# Mutating a minibinder against methylaspartate mutase subunit S

A loop histidine, met by a cluster of acidic binder side chains, is the landmark of this site on the target, methylaspartate mutase subunit S from Fusobacterium. The 64-residue minibinder approaches it with three helices and a loop.

Target sequence: MQSQQYKILIGVIGEDIHETGNKIIAQILEHDGFEVINLGIQASPSSFVKYSKQENVTAIIVSSLYGRGKEDCKHLMKLFQEDSLFHPPIYLGGYLASPDENWKEVEDFYLKLGFTRVYKPGTPIEKTIADLREDLMIPCEVF

Starting binder: MNFTEEDERFLRALAWRVSTNGWSDYTEEQEDFWDDAFDYLKEEYGLTDDELFEVIFERAEENR

Predicted complex (target, then binder):
């Protein structure tokens, strides 16, 4: 019955301590029928690489909250590039830009690192889930 | 399960957070509040994450 259950790896990269948003993402994904592998907060770049391979995940959702988002994400994507020619699609969101920053420039920075899609702060998580289903051709529950 | 009136306020705040359901656009103080409220309710009522989320989602759905 679970032969089409898809595994999504999630976690909060870096040193941020805030747990609630990550737990909500996990709950929403589970409610949508995904199996969630949750690294929790303060997930190291290497743990994303390790568990994505170990669990053979379908996609990765990275949250970057307060802290050194750009440096942590550079490290993450470098590790993926060194590990294999291919990785699952990787989606990035969180507090990626302050209101004073130019979003297009911030978005371009992260897209150049190799993220599949990058989300402006405040974007609904449902948008990310819909994009993930489209990118991976996973049928929607409701049309 | 009977929550006190004050604890219902925490549940409603968490339900609002679930209903907005966005990539973080929140202040650090708001994030601190939600973490503190979540941990408090778990500890006070002896709940797992899953059990508390069931209660929170129920209230989020009532607000629709």
């Amino acid at each position: 019955m679970q032969s089409q259950q898809y595994k999504i790896l999630i976690g909060v990269i870096g040193e941020d301590i805030h747990e609630t948003g990550n737990k909500i993402i996990a709950q929403i994904l589970e409610h949508d029928g995904f199996e969630v592998i949750n690294l929790g907060i303060q997930a190291s770049p290497s743990s994303f690489v390790k568990y994505s391979k170990q669990e053979n995940v379908t996609a990765i959702i990275v949250s970057s909250l307060y802290g050194r988002g750009k440096e942590d994400c550079k490290h993450l994507m470098k590790l993926f590039q060194e590990d294999s020619l291919f990785h699952p699609p990787i989606y990035l969101g969180g507090y990626l830009a302050s209101p004073d920053e130019n979003w297009k420039e911030v978005e371009d920075f992260y897209l150049k690192l190799g993220f599949t899609r990058v989300y402006k702060p405040g974007t609904p998580i449902e948008k990310t889930i819909a994009d993930l289903r489209e990118d991976l051709m996973i049928p929607c529950e409701v049309f | 399960m009977n929550f006190t009136e004050e604890d219902e306020r925490f549940l409603r705040a968490l339900a609002w957070r679930v209903s907005t359901n966005g990539w973080s656009d929140y202040t650090e103080e708001q994030e601190d509040f939600w973490d503190d409220a979540f941990d408090y309710l778990k500890e006070e009522y002896g709940l797992t994450d899953d059990e508390l989320f069931e209660v929170i989602f129920e209230r989020a759905e009532e607000n629709r």

Every structure and binding effect here is computed rather than measured. Each mutant is made from, and compared with, the working design, meaning the best so far. Target residues are labelled as such, and all others are the binder's.

1. With V18A+F57T, the binder is predicted to bind much less avidly. V18 in helix 1 normally rests against target I24, and F57 in helix 3 against target Q27. Shrinking both probably uncovers that target helix, though the mutant cannot be placed reliably.

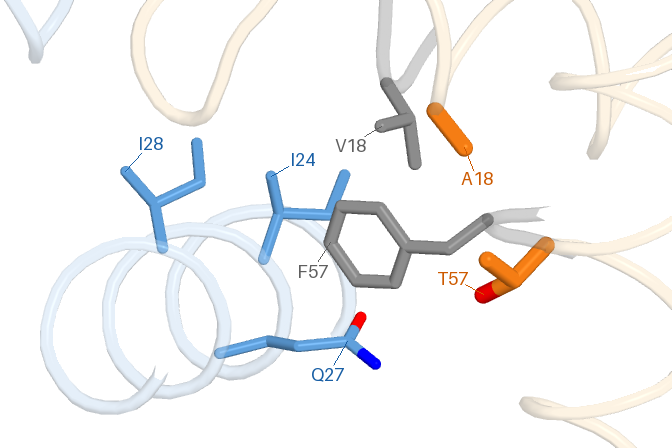
V18A and F57T near target I24, Q27 and I28, with old side chains gray, new ones orange and target residues blue. Only one of the repeated predictions is pictured each time, with dashes for its possible hydrogen bonds; the text follows the consensus of the predictions, so the two can differ.

2. The D25L+F38I mutant is expected to bind far less avidly than the working design. Loop residue D25 lies against target P121 and G122, whereas leucine only grazes the latter. In helix 2, position 38 shifts from target K23 to T20. Either change could be responsible.

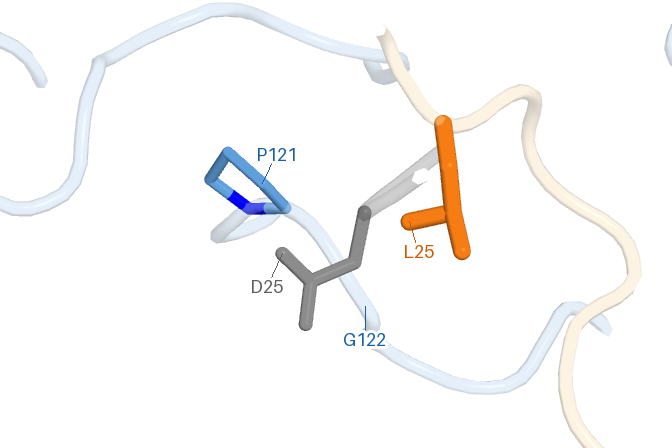
D25L beside target P121 and G122.

3. In the model, D35Y+F38Q seems to bind much less strongly. D35 hydrogen-bonds to the backbone of target E19 and T20, while F38 touches target K23. No dependable complex emerges, but aspartate suits the exposed amides at a helix's start, which tyrosine probably cannot cap.

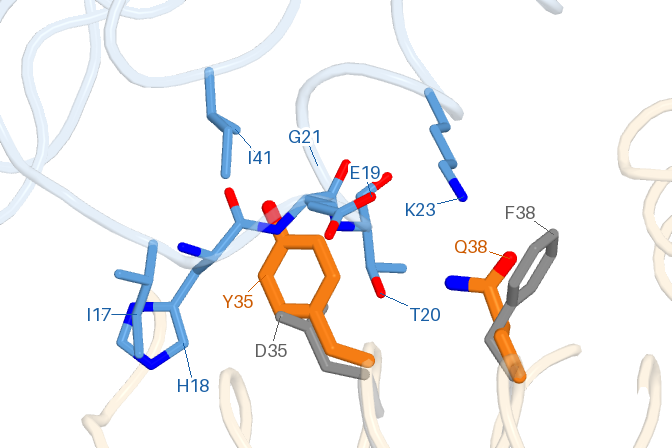
D35Y and F38Q, laid onto the earlier pose, near target H18, E19, T20 and K23.

4. If you make G22L+T27Y, predicted binding drops sharply. G22 skims target residues 122–125, and T27 brushes target Y66. The mutant's placement is uncertain, so crowding or distortion of the binder's loop is only a guess.

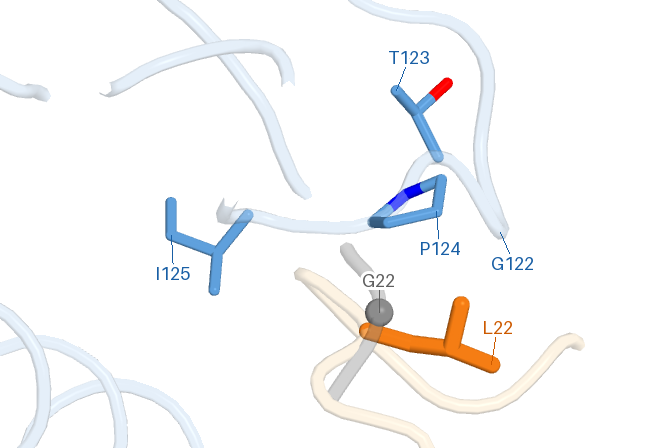
G22L beside target G122, T123, P124 and I125.

5. With N21A+W23F+S24G, the modelled binder may well bind much as before. F23 fills much of tryptophan's pocket, including target I25, I61 and Y119, suggesting that another aromatic ring can serve. Hydrogen bonds to target E126 and T128 disappear, as do D35's backbone bond to target T20 and F38's contact with target K23. Position 24 stays peripheral. The mutations are not kept.

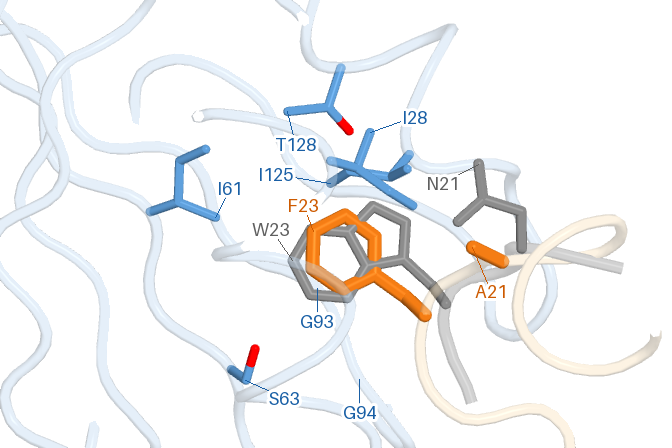
W23F and N21A with target I61, G94, I125 and T128.

6. The N21A+Y26F+D39H mutant is predicted to bind more avidly, and becomes the working design. A21 and F26 retain backbone hydrogen bonds to target I125 and Y66 respectively, although the bond to target E126 goes. Position 39 has no lasting contact either way. T27 gains a backbone bond to target Y66, which may help, but no single mutation can take the credit.

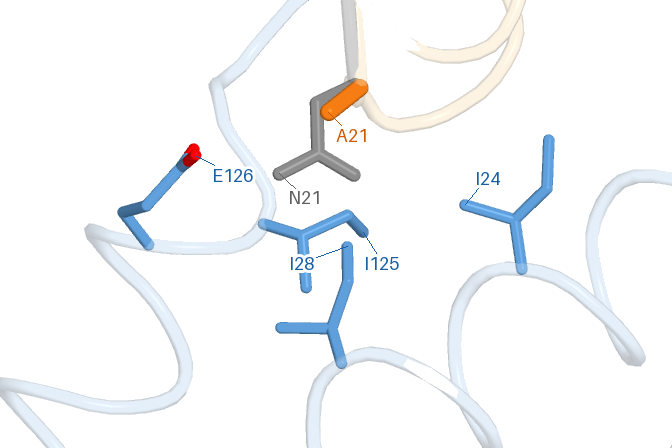
N21A near target I24, I28, I125 and E126.

7. It seems from the prediction that W23E+D25I+I56M binds far less strongly. E23 abandons the pocket and touches only target G122, plausibly because burying a charge is costly. At position 25, isoleucine keeps target P121 but loses target G122. Position 56 stays off the interface.

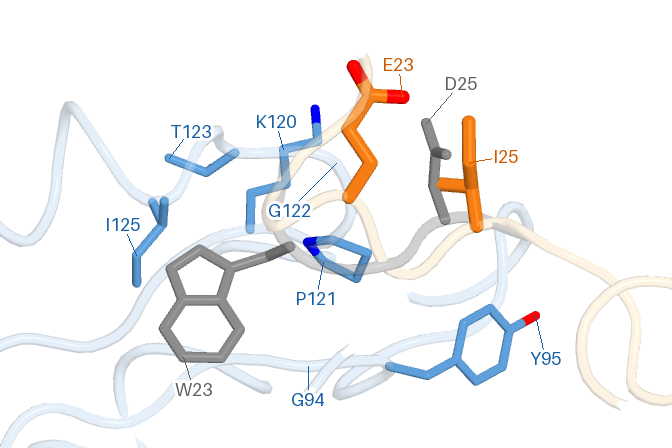
W23E and D25I with target G94, P121, G122 and I125.

8. Make G22M+W23H+E31L, and computed binding goes down. M22 gains contact with target G122. H23 preserves tryptophan's hydrogen bonds but no longer reaches target I25 or I61. L31 keeps target H18, yet it and residues 26–28 all let go of target Y66. An emptier pocket and a looser loop may both contribute.

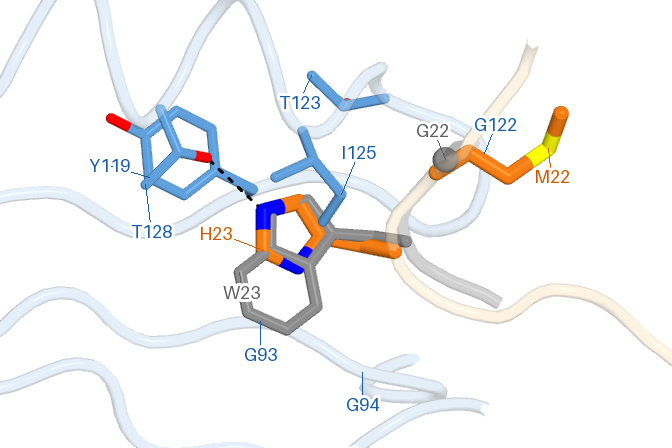
W23H and G22M with target Y119, G122, T123 and T128.

9. With R17Q+E31L, the binder is expected to bind much less avidly. R17 normally leans on target I24, and E31 on target H18 and Y66. The mutant has no trustworthy placement. Since mutant 8 still docks with E31L, R17Q may contribute, though the backgrounds differ.

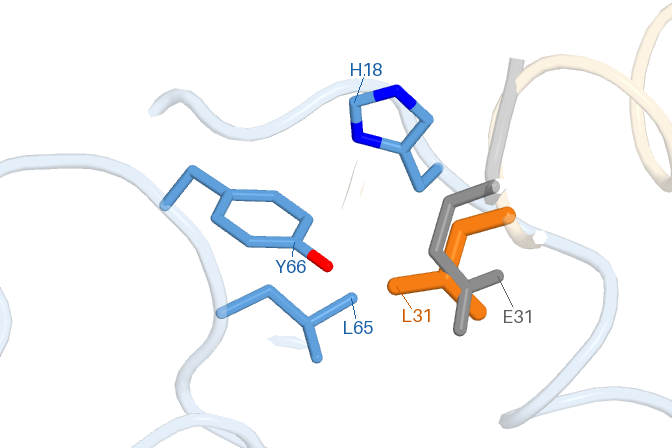
E31L, laid onto the earlier pose, near target H18, L65 and Y66.

10. The W23E+I56M mutant is predicted to bind far less avidly. Glutamate again forfeits the pocket, along with the backbone hydrogen bonds to target G122 and T123. D35 and F38 lose contacts too. Neither residue at 56 engages the target steadily, making W23E the likely cause.

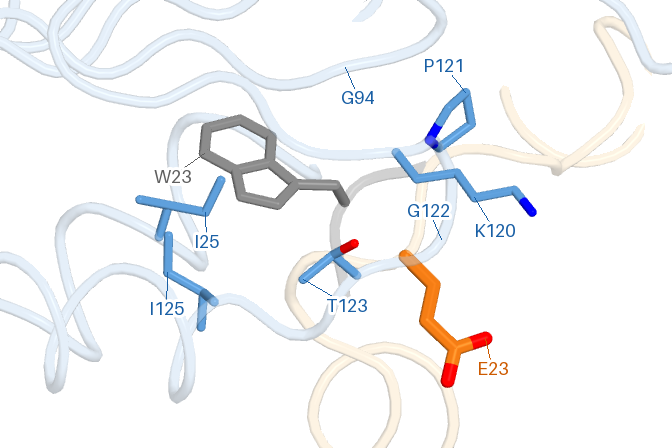
W23E with target I25, G94, G122 and T123.

11. As modelled, A21F+G22L+D35Y appears to bind much less strongly. A21 and G22 normally sit beside target I125, while D35 caps the target helix. No reliable structure explains the loss, though G22L and D35Y each also appear in an earlier mutant that fares poorly.

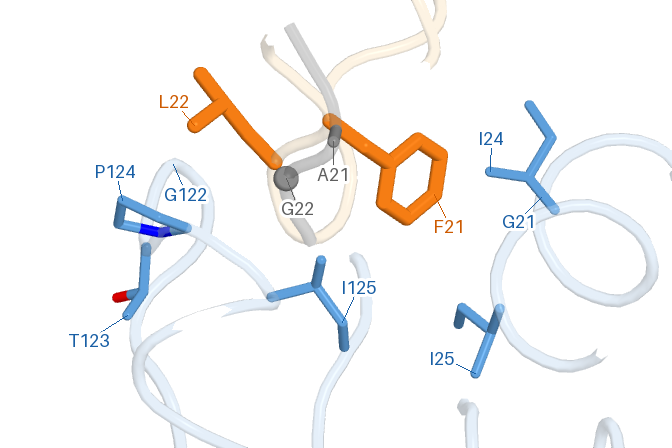
A21F and G22L near target I24, P124 and I125.

12. If you make D25R+E31Q, predicted binding falls steeply. Arginine gives up aspartate's contacts with target P121 and G122. Q31 retains target H18 but loses target Y66, as do residues 26–28. One or both acids may help position the binder's loop.

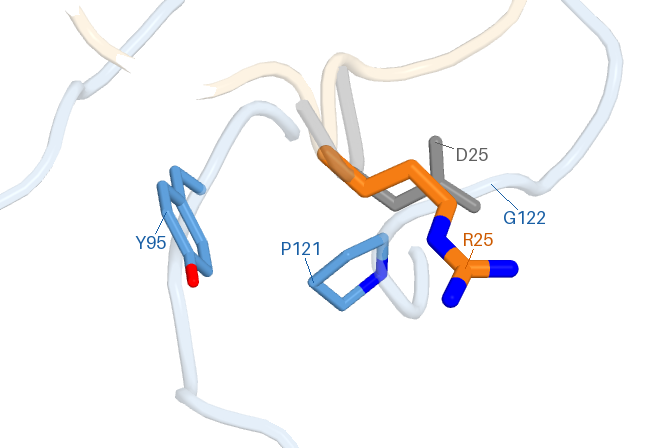
D25R near target Y95, P121 and G122.

13. With R17K+E28D+E31D, the binder is computed to bind far less avidly. Both glutamates normally touch target H18 and Y66, and R17 touches target I24. Charges are conserved, so reach or shape probably matters, although there is no credible docked structure to confirm it.

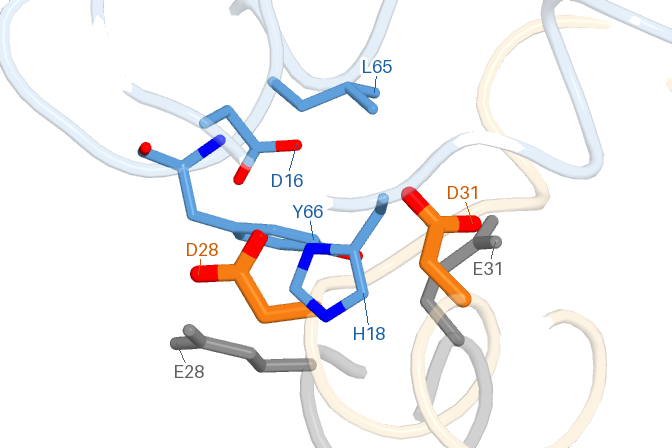
E28D and E31D, laid onto the earlier pose, near target D16, H18 and Y66.

14. The F53L+E54D mutant is expected to bind more avidly, and is carried forward. L53 keeps target K23 while releasing target I24 and Q27. D54 hydrogen-bonds to target Q27, where glutamate has no stable contact. F57 gains target I24, I28 and H31, perhaps because the smaller leucine lets helix 3 resettle. The two mutations' effects cannot be separated.

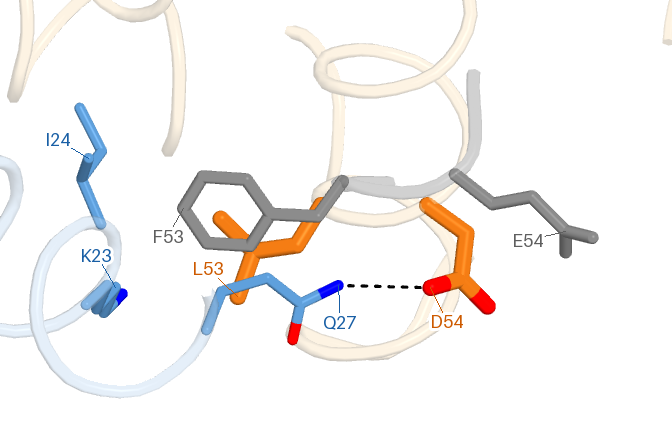
F53L and E54D beside target K23, I24 and Q27.

15. The prediction suggests that W23E+E28G+D50K binds much less strongly. E23 hydrogen-bonds to the backbone of target G94 but loses most pocket contacts. G28 gives up target Y66, and K50 merely grazes target Q27, where D50 has no steady partner. The emptied pocket is again the leading suspect.

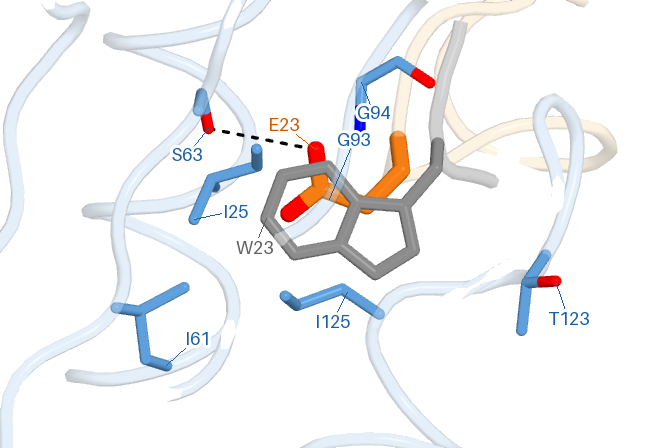
W23E with target I25, I61, G93 and G94.

16. Make R17Q+S24G+D25I, and predicted binding drops markedly. Q17 still meets target I24, and position 24 remains marginal. Isoleucine at 25 loses target P121, while F26 and E28 lose target Y66, which points tentatively to a displaced binder loop.

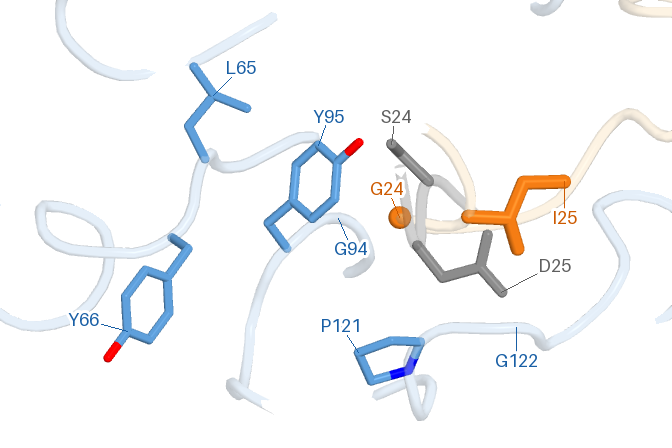
S24G and D25I near target Y66, Y95, P121 and G122.

The best design overall carries N21A+Y26F+D39H+F53L+E54D. It is predicted to bind far better than the start, with a confidently modelled interface.

Final binder: MNFTEEDERFLRALAWRVSTAGWSDFTEEQEDFWDDAFHYLKEEYGLTDDELLDVIFERAEENR

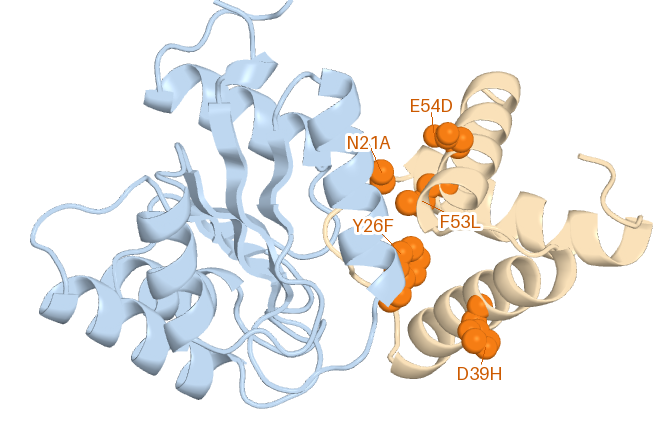
The final complex, with the target pale blue, the binder pale orange and changed side chains as orange spheres.

So what does this target want? The predictions favor a large, nonpolar aromatic at binder position 23 for the pocket, and aspartate at 35 to cap the helix at target E19 and T20. They favor small residues at 21 and 22, D25 against target P121 and G122, and full-length glutamates at 28 and 31 beside target H18 and Y66. Along the target helix, they favor R17, hydrophobic V18, L53 and F57, and D54 bonding to target Q27, with D49 salt-bridged to target K23.

Most of these preferences are inferred from combined mutations. The clearest thing to avoid is glutamate at 23, followed by replacing D25, adding bulk at 22 or 35, and trimming the side chains that reach target Y66.